Designing a minibinder against a DinB superfamily protein

The target is a DinB superfamily protein from Dyadobacter: MNKEVLIALFSRDLQKLRKEIESYHSESALWVRLPGTINPGGNLCQHLIGNLRTFVGLALGGHAYVRDRDAEFGQRTFSQQQLLAELDVLHEIVMGTLEQLDDEKMSGEYPRSVLDMFPEQPVQLVLCHLLTHLSLHLGQINYHRRWINQTQAVQP

The binder starts as: HASPAAFAAAMRFEFRVDELLMEALQAGGSPEAYEEAQEIEEYAREELKQLYEKYLAQSSSAGSADAEEEFLDNLARLAREVARLFFDVRRRSR

Folding the sequences together gives this model.
Amino acid sequence: MNKEVLIALFSRDLQKLRKEIESYHSESALWVRLPGTINPGGNLCQHLIGNLRTFVGLALGGHAYVRDRDAEFGQRTFSQQQLLAELDVLHEIVMGTLEQLDDEKMSGEYPRSVLDMFPEQPVQLVLCHLLTHLSLHLGQINYHRRWINQTQAVQP
Amino acid sequence: HASPAAFAAAMRFEFRVDELLMEALQAGGSPEAYEEAQEIEEYAREELKQLYEKYLAQSSSAGSADAEEEFLDNLARLAREVARLFFDVRRRSR
């Protein structure tokens, strides 16, 4: 896996995520559970922040982070503006971390201290998984935003 | 060490369990349904761990291609069992 490809794809999708969160028409829209769906867009965004801060920032970049996965899904930890600020921090951490990886690190073992259930995974494989995970939830957020922005009366 | 296909399958299984858990919780909302759904999640996670450990042990010795196929087959069966367990919680919660 070419590092420049991963950087380009993570940058693209993190920028799209930021734009999606910014495009919610109201603070409350972020947290509305839609019929037939599981997680509101705000909770999915909190999940992506916690996930990438842990599996990229902490594990590969040495950026301290304490994850609370239950809060990601069960709480409204961040306002819309705080989510945007957290996404800006996340973007810098992820890009900076990926830029520092070389071929040896990319093919080496992902830190067991973070991924202890599945030892002996190459860093590049875990990064590919993290990218697909980001893209999956980004798609869920896009549909949540489009649905909720249209169906709830949005006041200017 | 584990193949990319085995890792990807394990990650997809975990995503599916999360989806099923949330669907079951949304359907019911009772404390009993919540506890049952969490017990099923814990069961699923523990069973995945055991299947993966067995796969790694078999891959270390010999017949690594056979070990992967057995892991994938057992994981598919576990996924169907777990889906049925969550469906039962949802059905009782209606």
């Amino acid at each position: 896996m070419n590092k420049e490809v991963l950087i380009a794809l993570f940058s693209r999708d993190l920028q799209k995520l930021r734009k999606e969160i910014e495009s919610y028409h109201s603070e409350s829209a972020l947290w509305v559970r839609l019929p037939g769906t599981i997680n509101p867009g705000g909770n999915l965004c909190q999940h992506l922040i916690g996930n990438l801060r842990t599996f990229v920032g902490l594990a590969l970049g040495g950026h301290a982070y304490v994850r609370d996965r239950d809060a990601e899904f069960g709480q409204r930890t961040f306002s819309q503006q705080q989510l945007l600020a957290e996404l800006d921090v996340l973007h810098e951490i992820v890009m900076g971390t990926l830029e520092q990886l070389d071929d040896e690190k990319m093919s080496g073992e992902y830190p067991r201290s973070v991924l202890d259930m599945f030892p002996e995974q190459p860093v590049q494989l875990v990064l590919c998984h993290l990218l697909t995970h980001l893209s999956l939830h980004l798609g869920q957020i896009n549909y949540h935003r489009r649905w909720i922005n249209q169906t709830q009366a949005v006041q200017p | 060490h584990a193949s990319p296909a085995a890792f990807a399958a394990a990650m997809r299984f975990e995503f599916r369990v999360d989806e099923l858990l949330m669907e079951a919780l949304q359907a019911g909302g009772s404390p009993e349904a919540y506890e049952e759904a969490q017990e099923i999640e814990e069961y699923a996670r523990e069973e995945l761990k055991q299947l993966y450990e067995k796969y790694l042990a078999q891959s270390s010795s010999a017949g690594s291609a056979d070990a992967e196929e057995e892991f994938l087959d057992n994981l598919a069966r576990l996924a169907r069992e777990v889906a049925r367990l969550f469906f039962d919680v949802r059905r009782r919660s209606r």

Every structure and binding outcome here comes from prediction, and none has been measured.

What happens when the binder takes Glu19 to Ala in helix 1 and Lys49 to Gly in helix 2? The mutant is predicted to bind more weakly. Neither it nor the starting design can be placed reliably on the target, so contacts cannot explain the result.

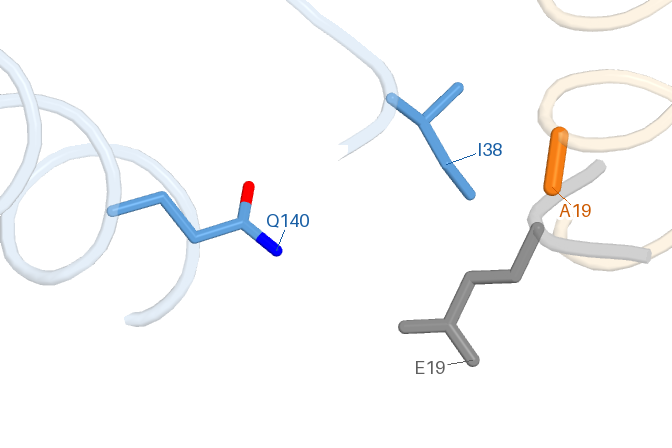
Glu19 to Ala is shown with target Ile38 and Gln140, the old side chain in gray, the new one in orange and target residues in blue. Each close-up shows one of several predicted models, with close polar atoms joined by dashes; the discussion ignores those that don't recur across predictions.

How about Glu23 to Ile in helix 1 with Tyr52 to Phe in helix 2? The calculation disfavors this pair. Both changes remove polar groups, but the binder's position remains too uncertain to say why that might matter.

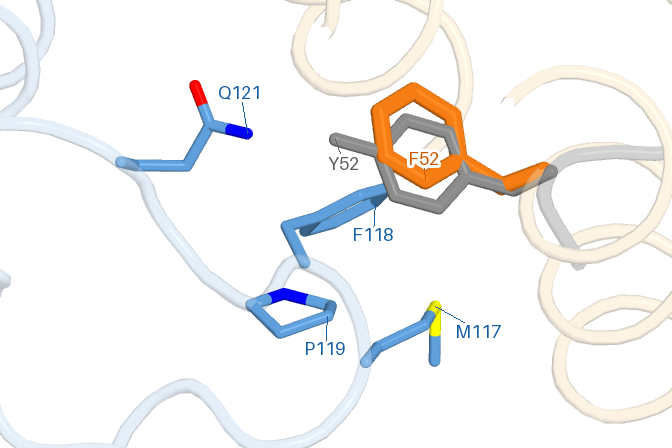
Tyr52 to Phe appears with target Met117, Phe118, Pro119 and Gln121.

What does Pro4 to Gln do at the start of helix 1? Predicted binding weakens. There is still no dependable interface to interpret, and the starting design stays.

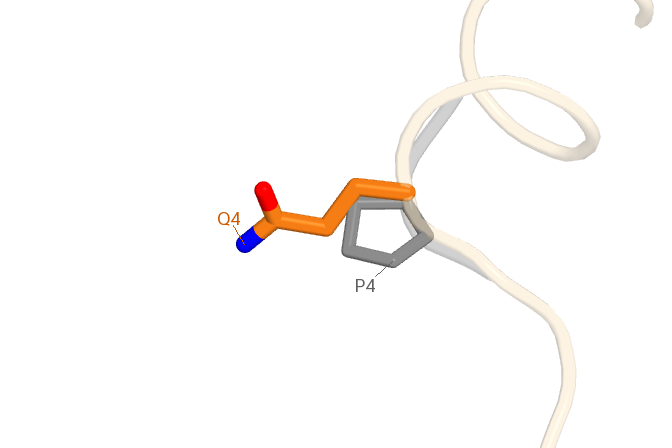
Pro4 to Gln is shown with the old binder overlaid on the new pose and no target residue nearby.

What if helix 1 takes Glu14 to Leu and Leu21 to Tyr? This mutant is predicted to bind more tightly, and it settles into a defined position. Leu14 rests against target Phe118, while Tyr21 has no consistent partner. A hydrophobic side chain plausibly suits that aromatic ring better than a carboxylate, though neither change is tested alone. Both enter the parent sequence, the best design so far, against which each new mutant is compared.

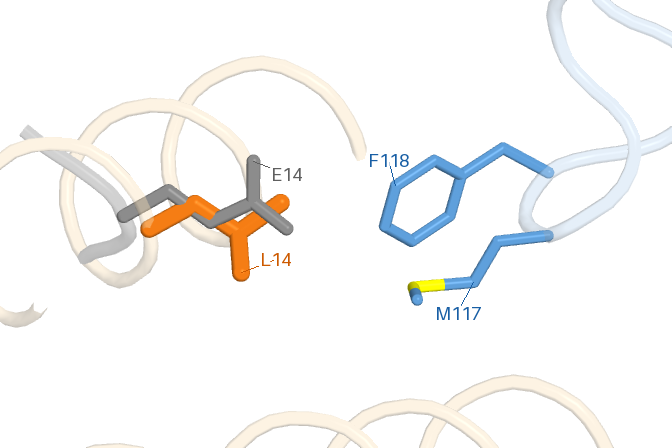
Glu14 to Leu is drawn with target Met117 and Phe118.

Does Gln26 to Asn in helix 1 matter? Predicted binding is about the same, so the change is not kept. The shorter amide still touches target Arg33 but loses the glutamine's hydrogen bond to the backbone of target Ile38, suggesting that this bond contributes little.

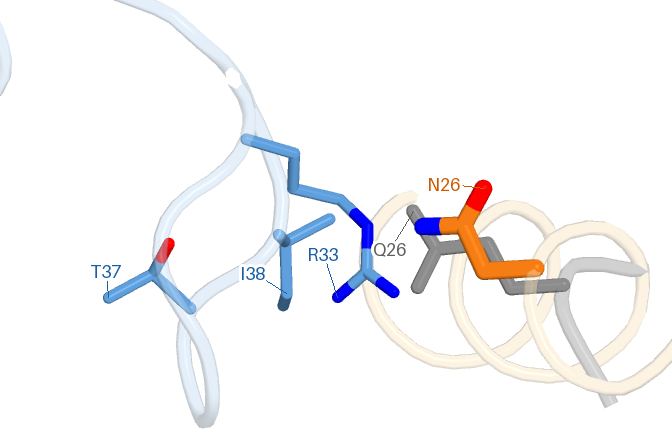
Gln26 to Asn appears with target Arg33, Thr37 and Ile38.

What about Phe87 to Ala in helix 3? The calculation has no real preference, and Phe87 stays. Neither side chain engages the target consistently, which may be why removing the ring is tolerated.

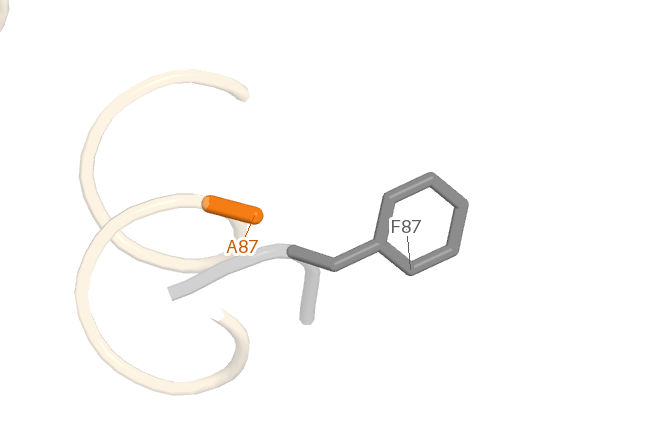
Phe87 to Ala is shown with no target residue close enough to draw.

How does Gln26 to Asn fare alongside Glu23 to Asn? The pair is favored by the calculation and joins the parent sequence. Where Glu23 lay against target Ile38, Asn23 touches target Thr37 and hydrogen bonds to that residue's backbone, while its own backbone bonds to target Asn39. Asn26 now hydrogen bonds to target Arg33 and Asn39. Small amides, which both donate and accept hydrogen bonds, seem to suit this polar loop.

The binder also shifts. Its Phe7 reaches target Val126, Asp18 meets target His47, and the Glu19 backbone bonds to target Asn39. Glu19 and Met22 leave target Ile38, and Tyr52 loses a hydrogen bond to target Gln121. Since Asn26 alone was neutral, the gain probably needs Asn23, by itself or in partnership.

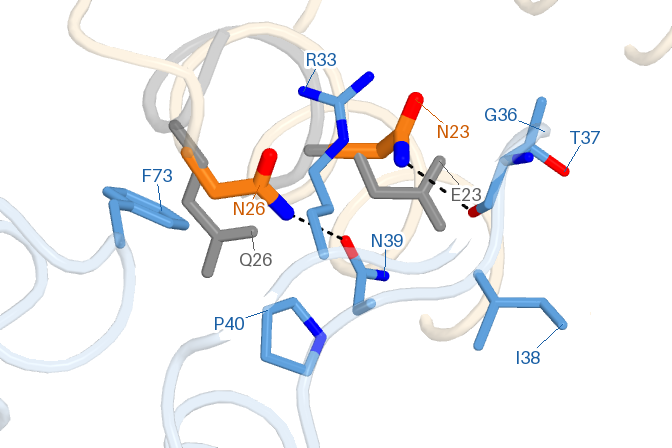
Gln26 to Asn and Glu23 to Asn are shown, with the old binder overlaid on the new pose, among target Arg33, Gly36, Thr37, Ile38, Asn39, Pro40 and Phe73.

What comes of Glu41 to Asp in helix 2? The mutant is predicted to bind far more tightly and becomes the parent sequence. Both acids form a salt bridge with target Arg69, but aspartate is one carbon shorter. Binder Tyr21 now lies against target Arg69 and Asp70, and Leu25 also reaches Asp70, while Asp18 leaves target His47 and Arg90 leaves target Arg33. The shorter bridge may draw this part of the target closer to helix 1.

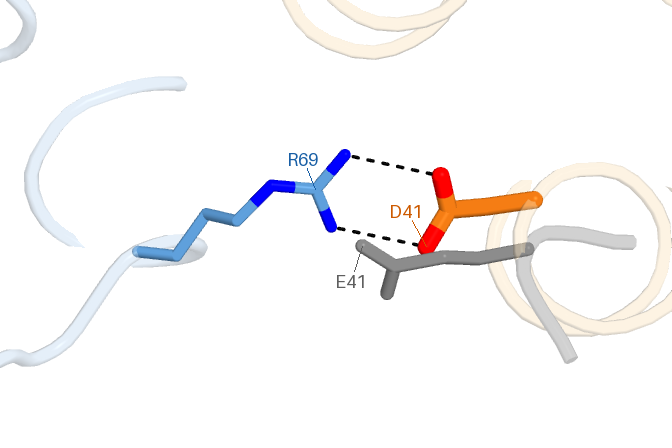
Glu41 to Asp is drawn beside target Arg69.

And Glu19 to Asp, combined with Tyr34 to Arg in helix 2? Predicted binding holds level, and neither is kept. Asp19 preserves the backbone hydrogen bond to target Asn39 but lacks the glutamate's contact with target His137 and hydrogen bond to target Gln140. Position 34 has no regular partner either way.

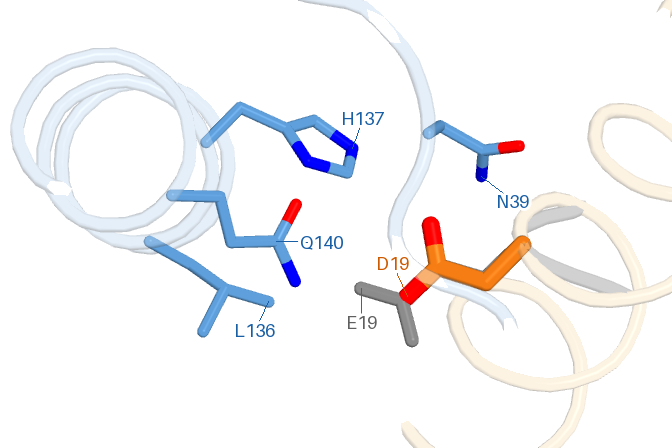
Glu19 to Asp appears with target Asn39, Leu136, His137 and Gln140.

What is the effect of Met22 to Leu in helix 1? The calculation strongly disfavors it. Methionine nestles among target Asn39, Asn43, Leu44, His47 and Phe73, whereas leucine reaches only Asn39 and Phe73. Binder Asp18 regains target His47, but Tyr21 loses its packing against target Asp70, and Asn26 and the Asn23 backbone lose hydrogen bonds to target Arg33. This pocket appears to need a long, flexible chain that branched leucine cannot imitate.

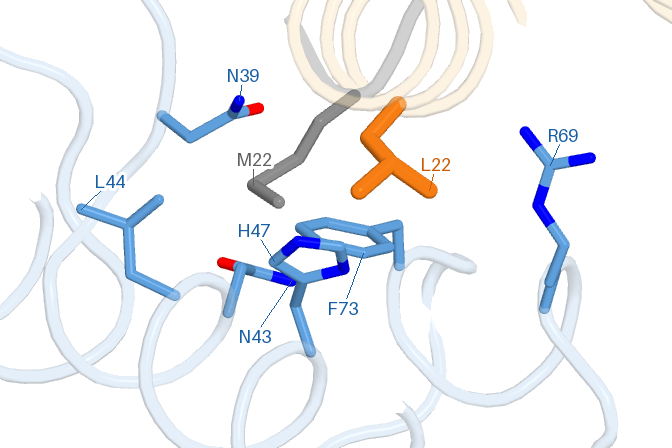
Met22 to Leu is shown among target Asn39, Asn43, Leu44, His47, Arg69 and Phe73.

What if helix 2 takes Gln38 to Lys and Lys49 to Glu? The mutant is predicted to bind about as well as the parent sequence, which stays. The hydrogen bond from Gln38 to target Asp70 gives way to a glancing contact. Position 49 leans on target Met117 with either charge, so its carbon chain is probably what makes that contact.

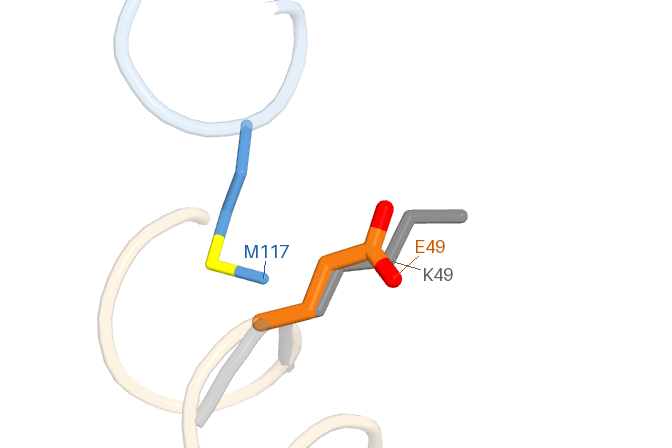
Lys49 to Glu is drawn beside target Met117.

How does Gln38 to Lys do with Pro4 to Gln instead? The calculation finds little difference, and neither is retained. Lys38 forms a salt bridge with target Asp70 this time, Gln4 grazes target Leu125, and Tyr52 loses the hydrogen bond to target Gln121 that it had recovered in the parent sequence. A new salt bridge evidently does not guarantee a gain.

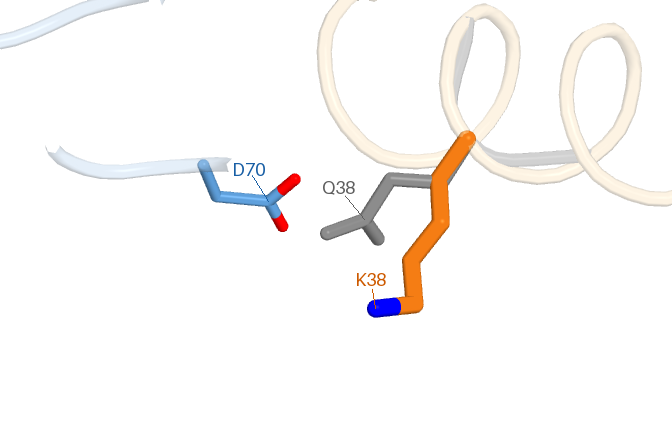
Gln38 to Lys appears beside target Asp70.

What does Glu19 to Asp do alone? Predicted binding is essentially unchanged, so Glu19 remains. The backbone bond to target Asn39 again survives while the contacts with target His137 and Gln140 vanish, which suggests that those are dispensable.

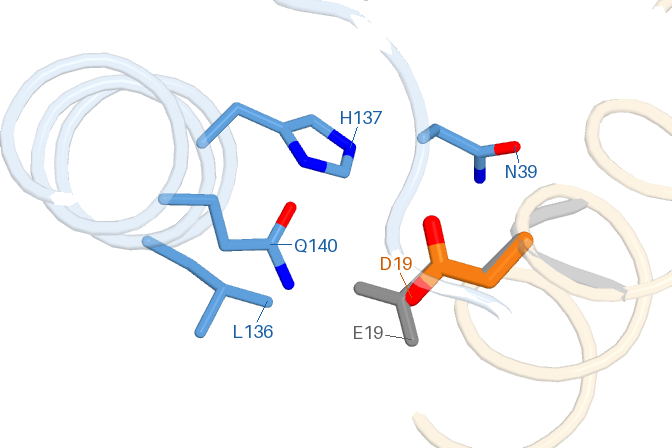
Glu19 to Asp is shown with target Asn39, Leu136, His137 and Gln140.

What about Gln38 to Lys with Arg45 to Phe, also in helix 2? This mutant is neither favored nor disfavored, and it is set aside. Arg45 sits near the like charge of target Arg69, whereas Phe45 rests on target Met117. Lys38 only brushes target Asp70, losing the hydrogen bond. These effects may cancel, or each may be small.

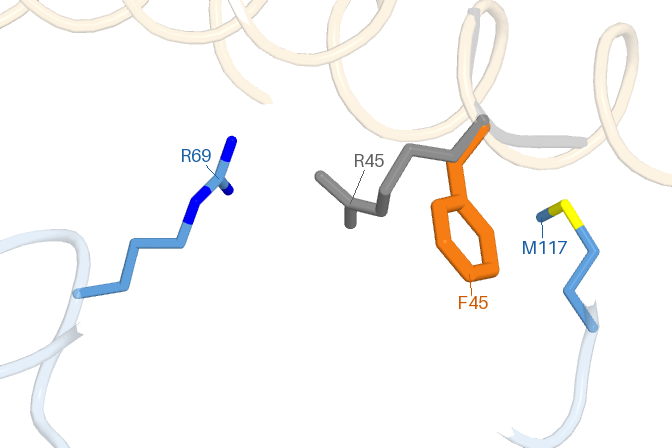
Arg45 to Phe is drawn with target Arg69 and Met117.

What follows from Pro4 to Gln with Phe71 to Leu in helix 3? The mutant is predicted to bind more weakly. Gln4 gains contact with target Leu125, but hydrogen bonds disappear between the Asn23 backbone and target Arg33 and between Tyr52 and target Gln121. Neither residue at position 71 has a lasting target contact. Leucine might disturb the binder's own packing, though Gln4 was disfavored once before and cannot be ruled out.

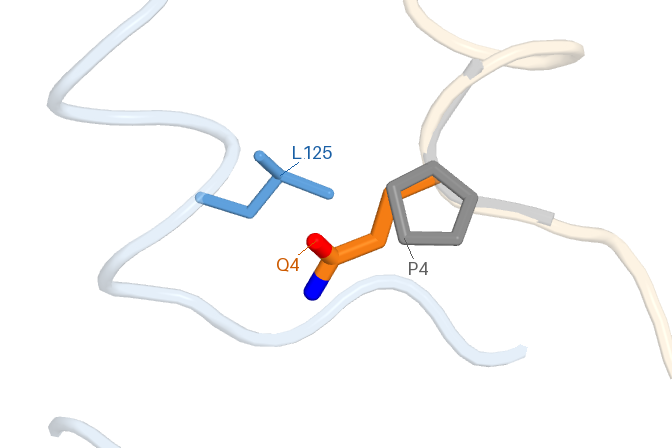
Pro4 to Gln appears beside target Leu125.

How does helix 1 respond to Phe7 to Leu and Glu19 to Arg? Predicted binding is far weaker, and the binder no longer has a reliable placement. Phe7 had been lodged among target Leu115, Phe118, Gln121, Leu125, Val126 and His129, with Glu19 beside target Asn39, His137 and Gln140. The lost ring, the reversed charge or both could be responsible.

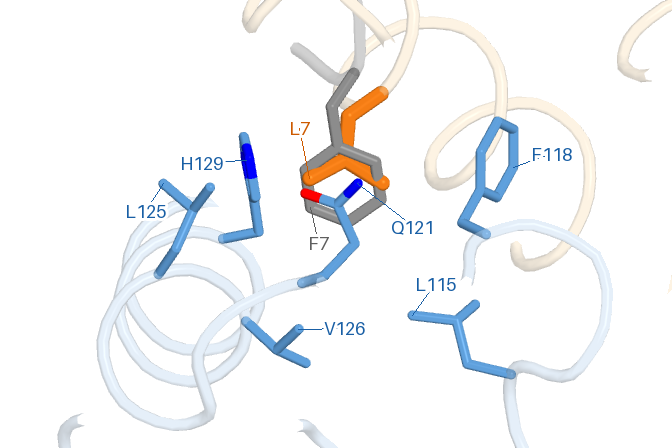
Phe7 to Leu is shown among target Leu115, Phe118, Gln121, Leu125, Val126 and His129.

What does Phe7 to Thr do by itself? It is heavily disfavored by the calculation, and the binder's position again becomes uncertain. Replacing Phe7 is therefore enough to cause a large loss. Its mostly hydrophobic pocket probably needs a big aromatic side chain, which neither threonine nor leucine supplies.

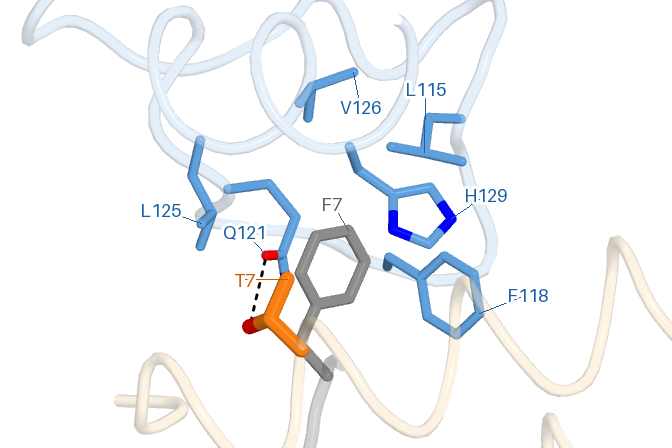
Phe7 to Thr is drawn among target Leu115, Phe118, Gln121, Leu125, Val126 and His129.

The best design carries Glu14 to Leu, Leu21 to Tyr, Glu23 to Asn, Gln26 to Asn and Glu41 to Asp. It has a confidently modelled interface and is predicted to bind far more tightly than the start.

Its sequence is: HASPAAFAAAMRFLFRVDELYMNALNAGGSPEAYEEAQEIDEYAREELKQLYEKYLAQSSSAGSADAEEEFLDNLARLAREVARLFFDVRRRSR

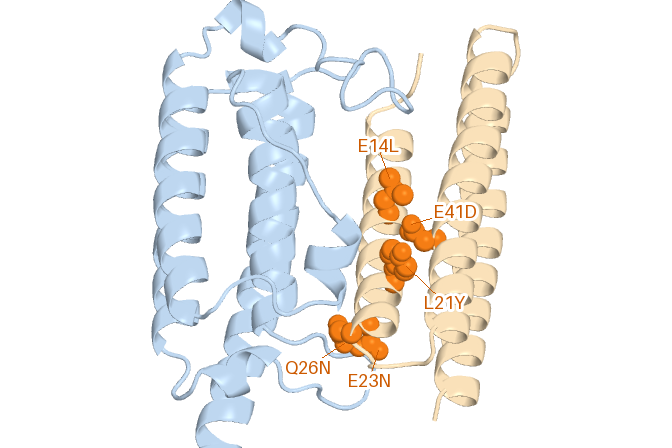
The final complex shows the target in pale blue and the binder in pale orange, with side chains that differ from the start as orange spheres.

Against this target, the predictions favor a binder anchored through helix 1, with an aromatic Phe7 in the pocket around target Phe118 and Val126 and an unbranched Met22 reaching target Asn43, Leu44 and His47. Binder Ala10, Met11, Leu14 and Tyr52 add hydrophobic cover over target Phe118. At the polar sites, short side chains are favored: asparagines at binder positions 23 and 26 to hydrogen bond with target Arg33 and Asn39, and aspartate at 41 to pair with target Arg69, with Tyr21 and Leu25 lying against target Asp70 and Phe73.

The calculation tolerates Asp at binder position 19 and the changes tried at 34, 38, 45 and 87, along with Glu at 49, but gains nothing from those mutants. The changes it argues against most are shrinking Phe7 and swapping Met22 for branched leucine, even though leucine is hydrophobic too.